Our target is an NAD(P)H-dependent oxidoreductase from Cyanophyceae: MVHILQIDTSPRLEHSHSRMLAREFVEKWSNYHPETQIIHRDLGLNPVPYIDATWVKAKFTPPDQYTPELAETIALSDELIDEFLAAERYVISTSMYNFSIPAVLKSYIDRIVRPRRTFAVDIKGFKGFLAEAKMRIQELATDW

Our starting binder is a nanobody: EVQLVESGGGLVQAGGSLRLSCVASGITIDDLVLAWYRQPPGNERDWVATIVRERVYYADSVKGRFTVSRDNAKNTLYLQMNSLEPEDTATYYCWDKLNKIWGQGTLVTVSS

The predicted pose of the binder on its target:
């Protein structure tokens, strides 16, 4: 009965423990909630480009002044934000890599944290998003 | 005060069509994350569709039969329901995800 966004980060497919745990969780959830809809965002296979100067310029340019180049880089961010905002629940499969989140997940976060799209963007909201993501993975492991 | 008011529900024969409206007041719908949910009699509330800007996401059970649109000039969200089946019988709700506001619902009954 929910719309889930599943985010995978591992560059490994068949031999990734984080992917296997996420798949098992989603399968069990779907058995109990057969009307569950899954949108899959695979950052391991299709990573989001690192931010660059074009992105920074686009982020601070009013939409009515976009060049085609600025519009294109904003369109990627808009796609990611729309997908994120549409979901009711989130399953984020990630490994601890150098005791932090993977670079591909950070690149994703950099593209979805935007003024006027993710509402009242501030440092506390950004940190809250990261903390919630880690807590959901730990919570799933405990509940099994 | 922000309100969402659904209308357009009623009795329809299987295979028929119906268009629901959700009129917002006290807020513009342009930047909202809006959704349709339905609650079949005696059951839990089910997700139907969500619109974010121009992108619409549909539950598999309604994909191809239902269409969501919005008319910003009328501050109205629509749900066009085609090829209705008895299993579509429910109270349909409009939901503003960001402000956490539900409408009061409109009943759709699909008879065989």
């Amino acid at each position: 009965m929910v719309h889930i966004l599943q985010i995978d980060t591992s560059p490994r497919l068949e031999h990734s423990h984080s992917r296997m745990l996420a798949r098992e969780f989603v399968e069990k959830w779907s058995n109990y909630h057969p009307e569950t809809q899954i949108i899959h965002r695979d950052l391991g296979l299709n990573p989001v480009p690192y931010i660059d100067a074009t992105w920074v310029k686009a982020k601070f340019t009013p939409p009515d002044q976009y060049t085609p180049e600025l519009a294109e880089t904003i369109a990627l961010s808009d796609e990611l934000i729309d997908e994120f905002l549409a979901a009711e629940r989130y399953v984020i499969s990630t490994s601890m890599y150098n005791f932090s989140i993977p670079a591909v997940l950070k690149s994703y976060i950099d593209r979805i944290v935007r003024p006027r799209r993710t509402f009242a963007v501030d440092i506390k909201g950004f940190k809250g998003f990261l903390a919630e993501a880690k807590m959901r993975i730990q919570e799933l492991a405990t509940d099994w | 005060e922000v309100q969402l008011v659904e209308s357009g529900g009623g009795l329809v024969q299987a295979g028929g069509s119906l268009r629901l409206s959700c009129v917002a007041s006290g807020i513009t719908i342009d930047d909202l994350v809006l959704a349709w949910y339905r609650q079949p009699p005696g059951n839990e509330r089910d997700w139907v569709a969500t619109i974010v800007r121009e992108r619409v996401y549909y539950a598999d059970s309604v994909k191809g039969r239902f269409t969501v649109s919005r008319d910003n000039a009328k501050n109205t969200l629509y749900l066009q329901m085609n090829s209705l089946e008895p299993e579509d019988t429910a109270t349909y709700y409009c939901w503003d995800k960001l402000n956490k506001i539900w409408g009061q619902g409109t009943l759709v009954t699909v008879s065989s």

The site centres on an acidic helical stretch of the target, with D78, E79, D82 and E83 followed by the nonpolar L85 and A86. Nearby are Q37, on a strand, and H3 and R117, in loops. I number each chain sequentially, without an antibody scheme. Every structure and outcome here is a computer prediction, with nothing measured at the bench.

Most of the starting interface comes from the binder's CDR2. Its R53 and R55 form salt bridges to the acidic helix, while T50, V52 and Y57 gather around target A86. From CDR1, V33 rests on target L85, and from CDR3, K97 hydrogen-bonds to the target backbone. Framework residues Y37, W47 and D60 also take part. Each variant is built on the best design so far, which I call the incumbent.

We begin with R to K at position 55 and Y to L at position 57, in CDR2: likely a far poorer binder than the incumbent. R55 normally pairs with target D82 and leans on E79, while Y57 covers target H3 and A86 and hydrogen-bonds to the backbone of E83. The variant cannot be placed reliably. Lysine keeps the charge and leucine is hydrophobic, but both give up a flat group, and either loss could matter.

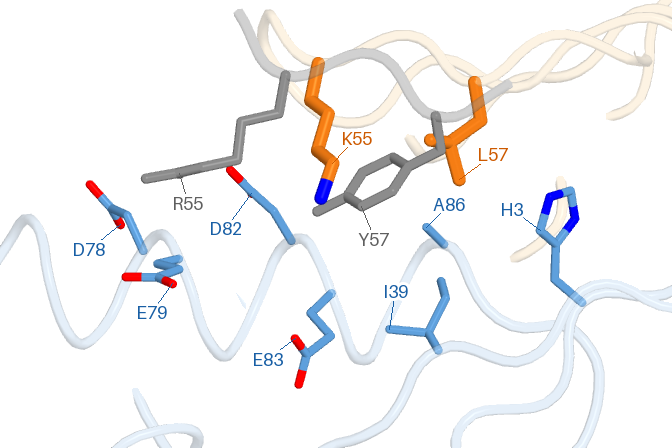
R to K at position 55 and Y to L at position 57 near target H3, E79, D82 and A86, with old side chains gray, new ones orange and target residues blue. Each close-up shows one of several predicted models, with close polar atoms joined by dashes; the text follows the consensus of the predictions, so the two can differ.

When V to L at position 33 and K to Y at position 97 are applied, predicted binding weakens sharply. In the incumbent, V33 meets target L85, and K97 donates hydrogen bonds to the backbone of target L85 and A87. No dependable arrangement emerges for the variant. Leucine may crowd the helix, or tyrosine may fail to mimic the flexible amine.

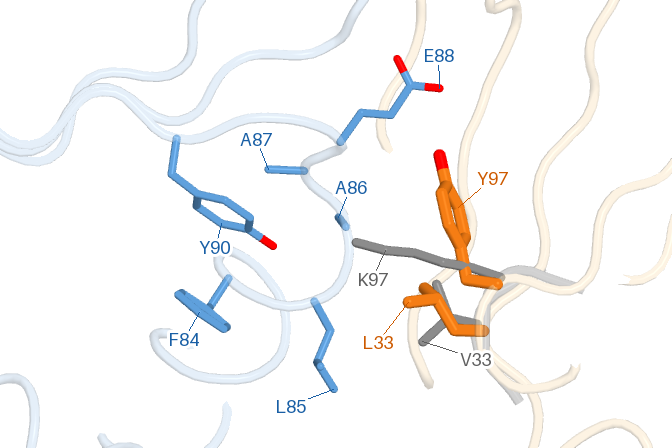
V to L at position 33 and K to Y at position 97, overlaid on the earlier pose beside target L85, A87 and E88.

If I had to sum up the prediction for Y to M at position 57 in a word, it'd be worse. This replacement comes alone, so we can assign it the loss. The ring over target H3 and A86 becomes a flexible chain, and the binder's placement turns uncertain. I infer that hydrophobic character alone is not enough here.

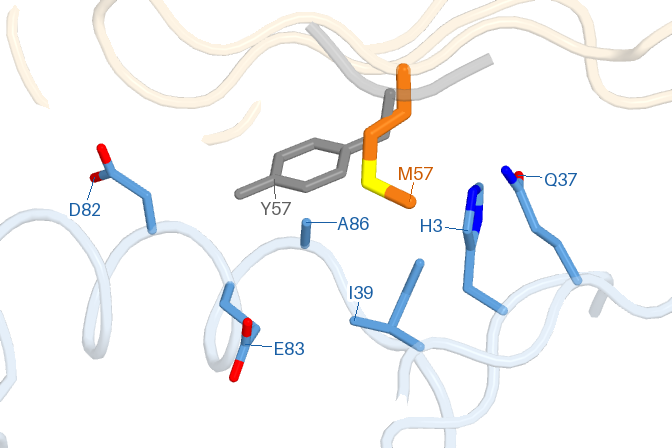
Y to M at position 57, with target H3, D82, E83 and A86.

Next, V to G at position 52 and L to P at position 98: likely a poorer binder. V52 nestles against target D82, L85 and A86, whereas glycine only grazes D82. In CDR3, proline brushes target L85 and R117, where leucine has no lasting contact. Binder D31 and R53 gain backbone hydrogen bonds, but R53 and R55 both lose their salt bridges to target D82, and R53 nears the positive target R114. Removing valine may unsettle this patch, though proline could share the blame.

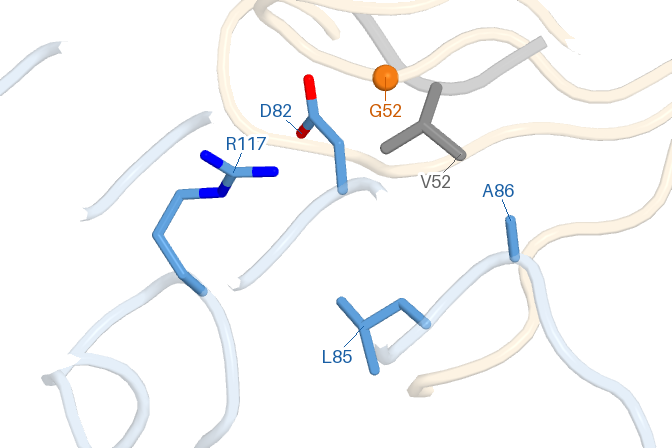
V to G at position 52, with target D82, L85 and A86.

When we combine D to M at position 31, V to L at position 33, V to P at position 52 and Y to H at position 57, binding is expected to weaken greatly. Binder D31 has no steady partner, but the other three all lie against target L85 or A86. Disturbing that patch from several sides is a plausible cause, although there is no trustworthy pose to inspect.

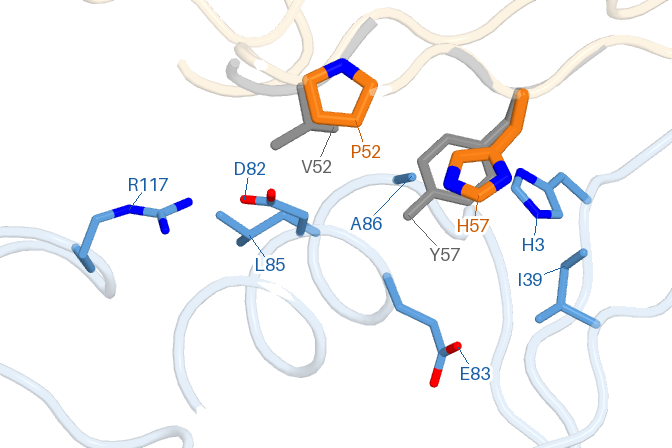
V to P at position 52 and Y to H at position 57, overlaid on the earlier pose near target H3, D82, L85 and A86.

In a word, the prediction for V to I at position 56 with A to W at position 59 is better. Both sit in CDR2, and position 56 has no stable target contact before or after. A59 only skims target Q37, while the much larger tryptophan lies against target E35. That added surface is the visible explanation, though isoleucine may help indirectly. We carry both forward in a new incumbent.

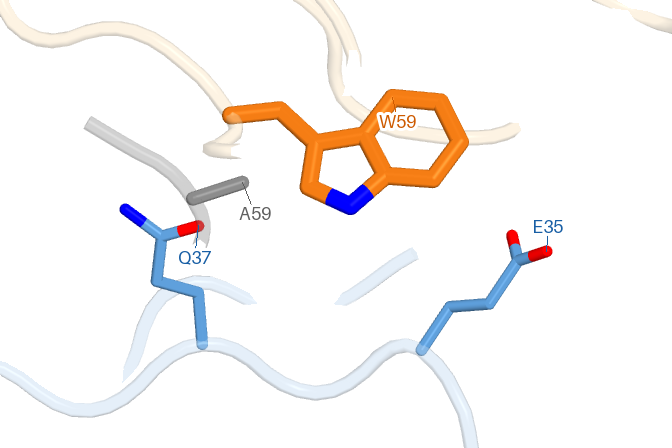
A to W at position 59, with target E35 and Q37.

Now Y to W at position 58: likely on par with the incumbent. Y58 hydrogen-bonds through its backbone to target Q37, and with tryptophan that becomes a glancing contact. The position seems to tolerate either aromatic side chain, and we keep tyrosine.

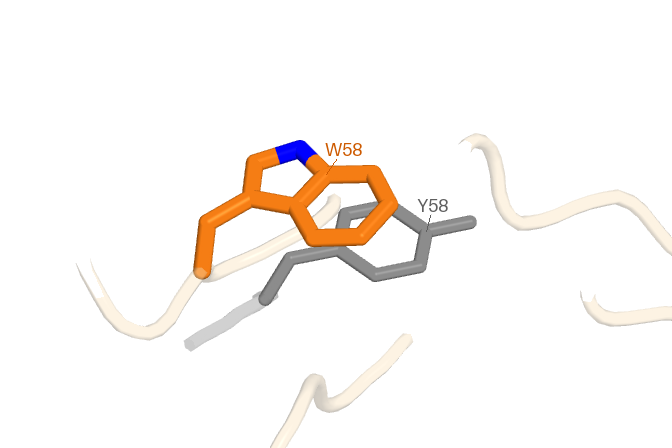
Y to W at position 58, with no target residue near enough to draw.

When D to S at position 30 is applied, modelled binding should stay about the same. Neither residue at this CDR1 position engages the target steadily, which probably explains why removing the charge matters so little. The incumbent stands.

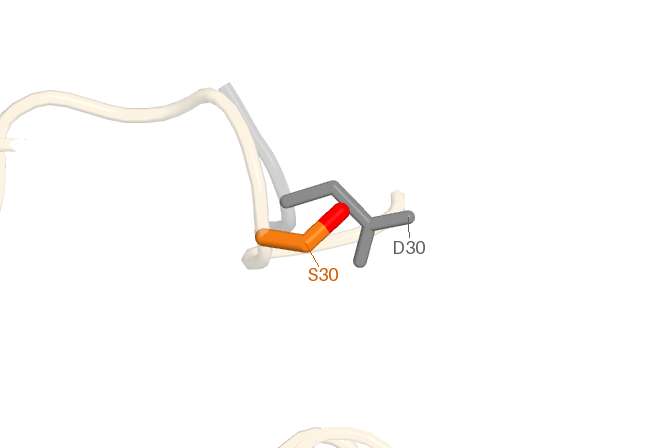
D to S at position 30, with no target residue within drawing range.

Take D to S at position 30, Y to F at position 57, Y to P at position 58 and L to N at position 98 together, and my word for the prediction is better. F57 gives up the hydrogen bond to target E83 but packs against that residue, still covering H3, D82 and A86. P58 keeps the backbone bond to target Q37 and may stiffen CDR2. N98 just reaches target F119, and S30 remains uninvolved.

Meanwhile, binder R53 loses its salt bridge to target D78, and R55 its contact with target E79. No single replacement can claim the gain, but the hydroxyl at position 57 appears dispensable. All four enter the incumbent.

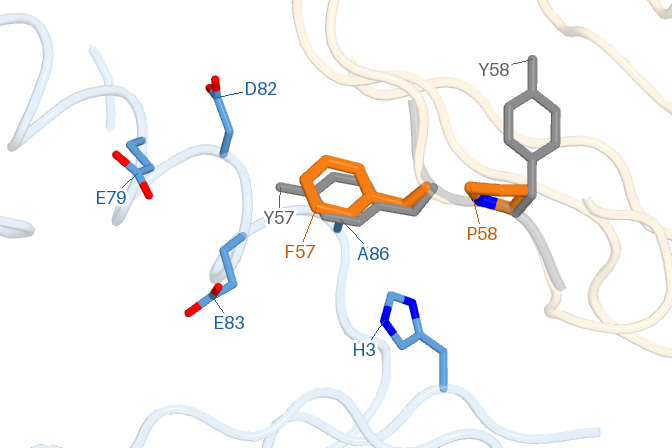
Y to F at position 57 and Y to P at position 58, with target H3, D82, E83 and A86.

Consider V to K at position 52, R to F at position 53, K to L at position 97 and N to Q at position 98: likely a far poorer binder. A long, charged chain replaces the valine against target D82 and A86. Phenylalanine cannot keep the salt bridge to D82, nor can leucine's side chain bond to the backbone of target L85 and A87. N98 has little contact to lose. Without a credible pose, I cannot separate these possible costs.

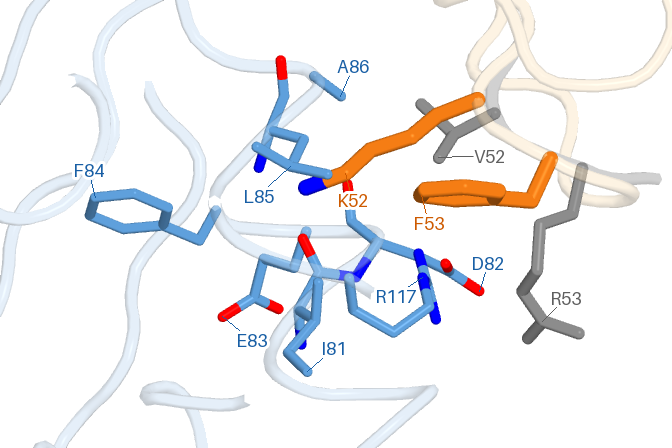
V to K at position 52 and R to F at position 53, overlaid on the earlier pose beside target D82, A86 and R117.

When T to Y at position 50 and V to H at position 52 are applied, predicted binding falls steeply. Both original residues are compact and sit against target A86, with V52 also touching D82. The variant finds no convincing placement. Alanine's tiny side chain lets a partner come close, so I suspect there is too little room for two rings.

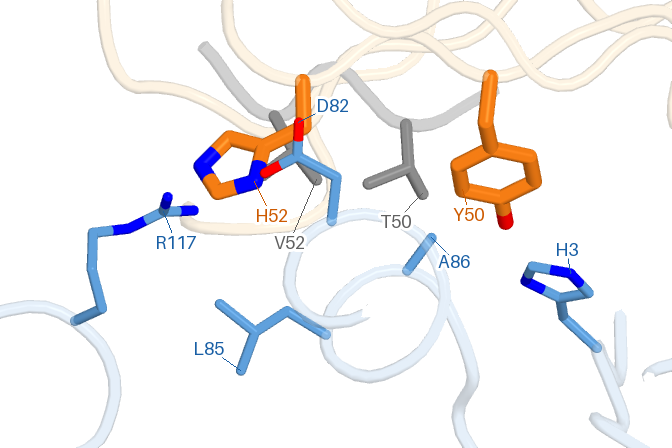
T to Y at position 50 and V to H at position 52, with target D82, L85 and A86.

For L to G at position 32, the computed verdict in a word is neutral. This CDR1 position has no consistent target contact in either form. Binder R55 regains its contact with target E79, but that brings no clear benefit, and leucine stays.

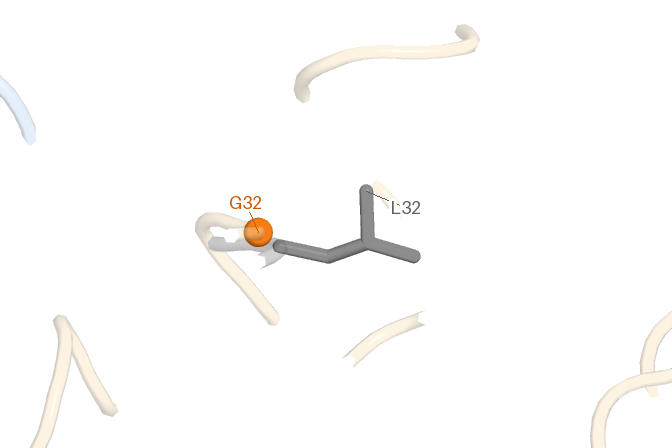
L to G at position 32, with no target residue close enough to show.

Now R to M at position 53: likely a better binder than the incumbent. Arginine touches target D78 and forms a salt bridge with D82, but it also holds a positive charge close to target R117. Methionine keeps the packing against R117 without the charge, so relief of repulsion may outweigh the lost bridge.

The pose also shifts toward the target's N-terminus. Binder V33 now meets target M1, Y37 hydrogen-bonds to that residue's backbone, and W47 rests on target V2. These contacts may contribute too, and M53 joins the incumbent.

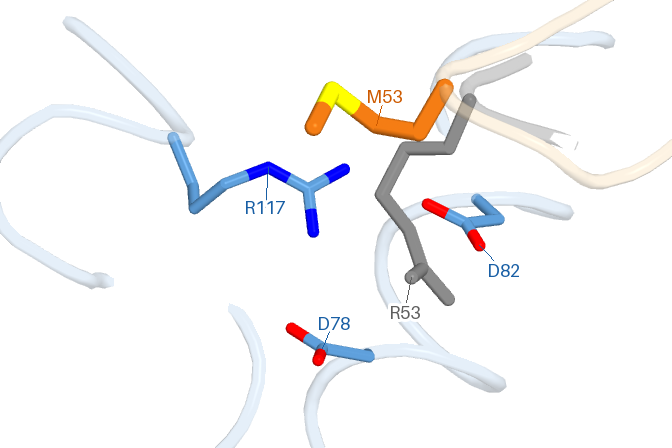
R to M at position 53, with target D78, D82 and R117.

When K to T at position 100 is applied, binding is expected to hold roughly steady. This CDR3 lysine only brushes target T142 and D143. Threonine loses that touch, while binder W95 picks up target M1. The lysine looks peripheral, and the incumbent is unchanged.

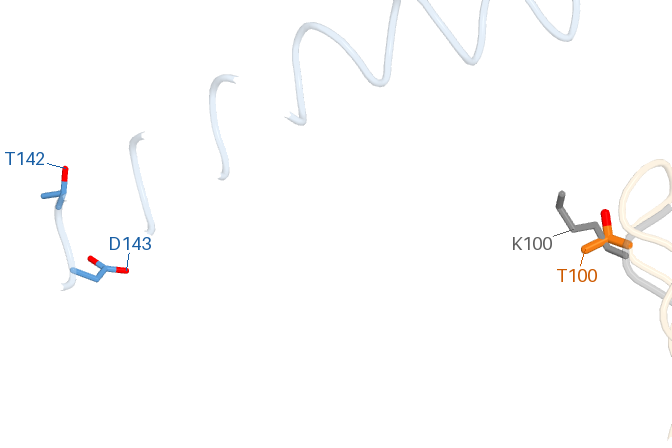
K to T at position 100, with target T142 and D143.

If I had to sum up the prediction for F to S at position 57, it'd be worse, and by a wide margin. F57 now lies among target V2, I39, D82, E83 and A86. Small, polar serine can hardly fill that space, and no reliable pose remains. Together with the methionine result at this position, that suggests a need for a broad aromatic ring.

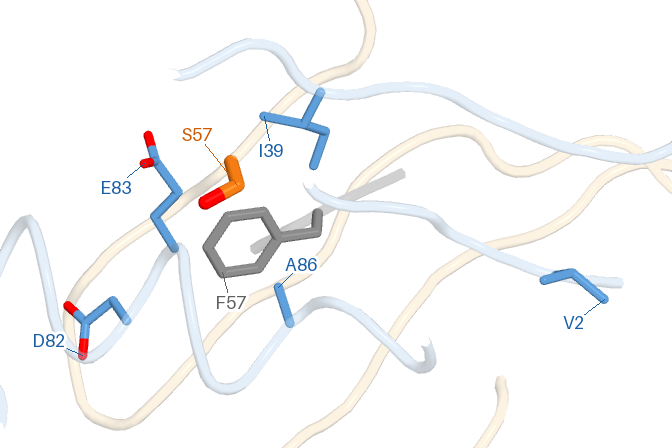
F to S at position 57, with target V2, I39, D82, E83 and A86.

Then P to T at position 58: likely a far poorer binder. The backbone bond to target Q37 survives, so the local contact does not explain the drop. Elsewhere, binder V33 and Y37 let go of target M1, and W47 of target V2. Instead, Y37 engages target E88, and binder D46 bonds to the backbone of target M1. Threonine may alter the loop's shape and so the binder's seating, but that is an inference. Proline stays.

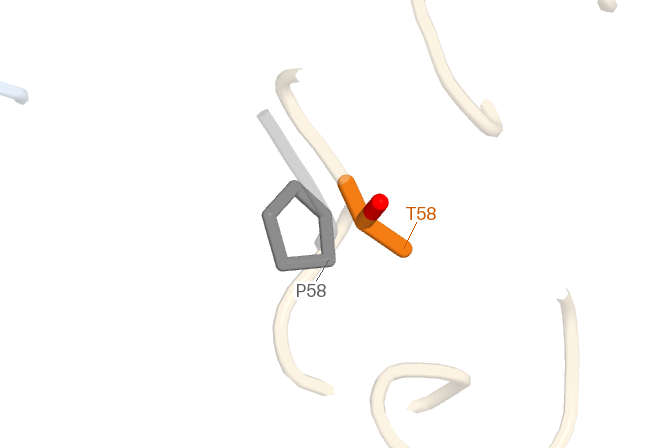
P to T at position 58, with no target residue near enough to appear.

The best design overall, predicted to bind far better than the start and with a confidently modelled interface, carries S30, M53, I56, F57, P58, W59 and N98: EVQLVESGGGLVQAGGSLRLSCVASGITISDLVLAWYRQPPGNERDWVATIVMERIFPWDSVKGRFTVSRDNAKNTLYLQMNSLEPEDTATYYCWDKNNKIWGQGTLVTVSS

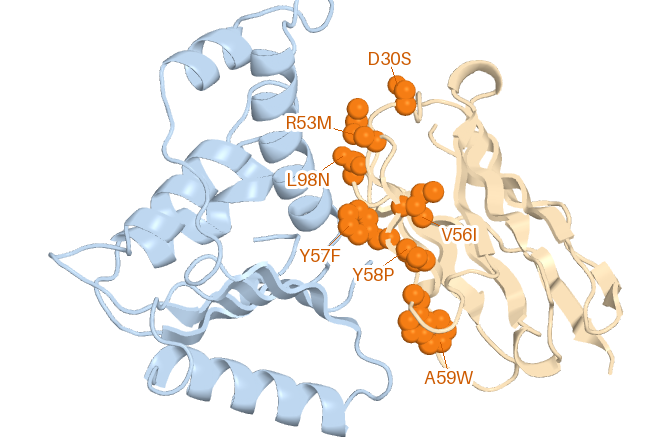
The whole final complex, with the target pale blue, the binder pale orange and side chains that differ from the start as orange spheres.

So what does this target want? The predictions favor a CDR2 fitted closely to the helix around target D82 and A86. The clearest preferences are an aromatic ring at binder position 57 and uncharged methionine over arginine at position 53, beside target R117. Even next to an acidic helix, a positive charge may be poorly placed.

The favored design also keeps compact side chains at binder positions 33, 50 and 52, R55 for its salt bridge to target D82, and K97 for its bond to the backbone of target L85. It adds W59 against target E35. Those lessons come from combined replacements, so hold them more loosely. Binder P58 and D60 hydrogen-bond to target Q37, while framework Y37 and W47 engage the target's N-terminus.

The predictions argue against serine or methionine at position 57 and threonine at position 58, and more tentatively against crowding or hollowing out the patch facing target L85 and A86. Binder positions 30, 32 and 100 tolerate the replacements tried, with little predicted gain from changing them alone.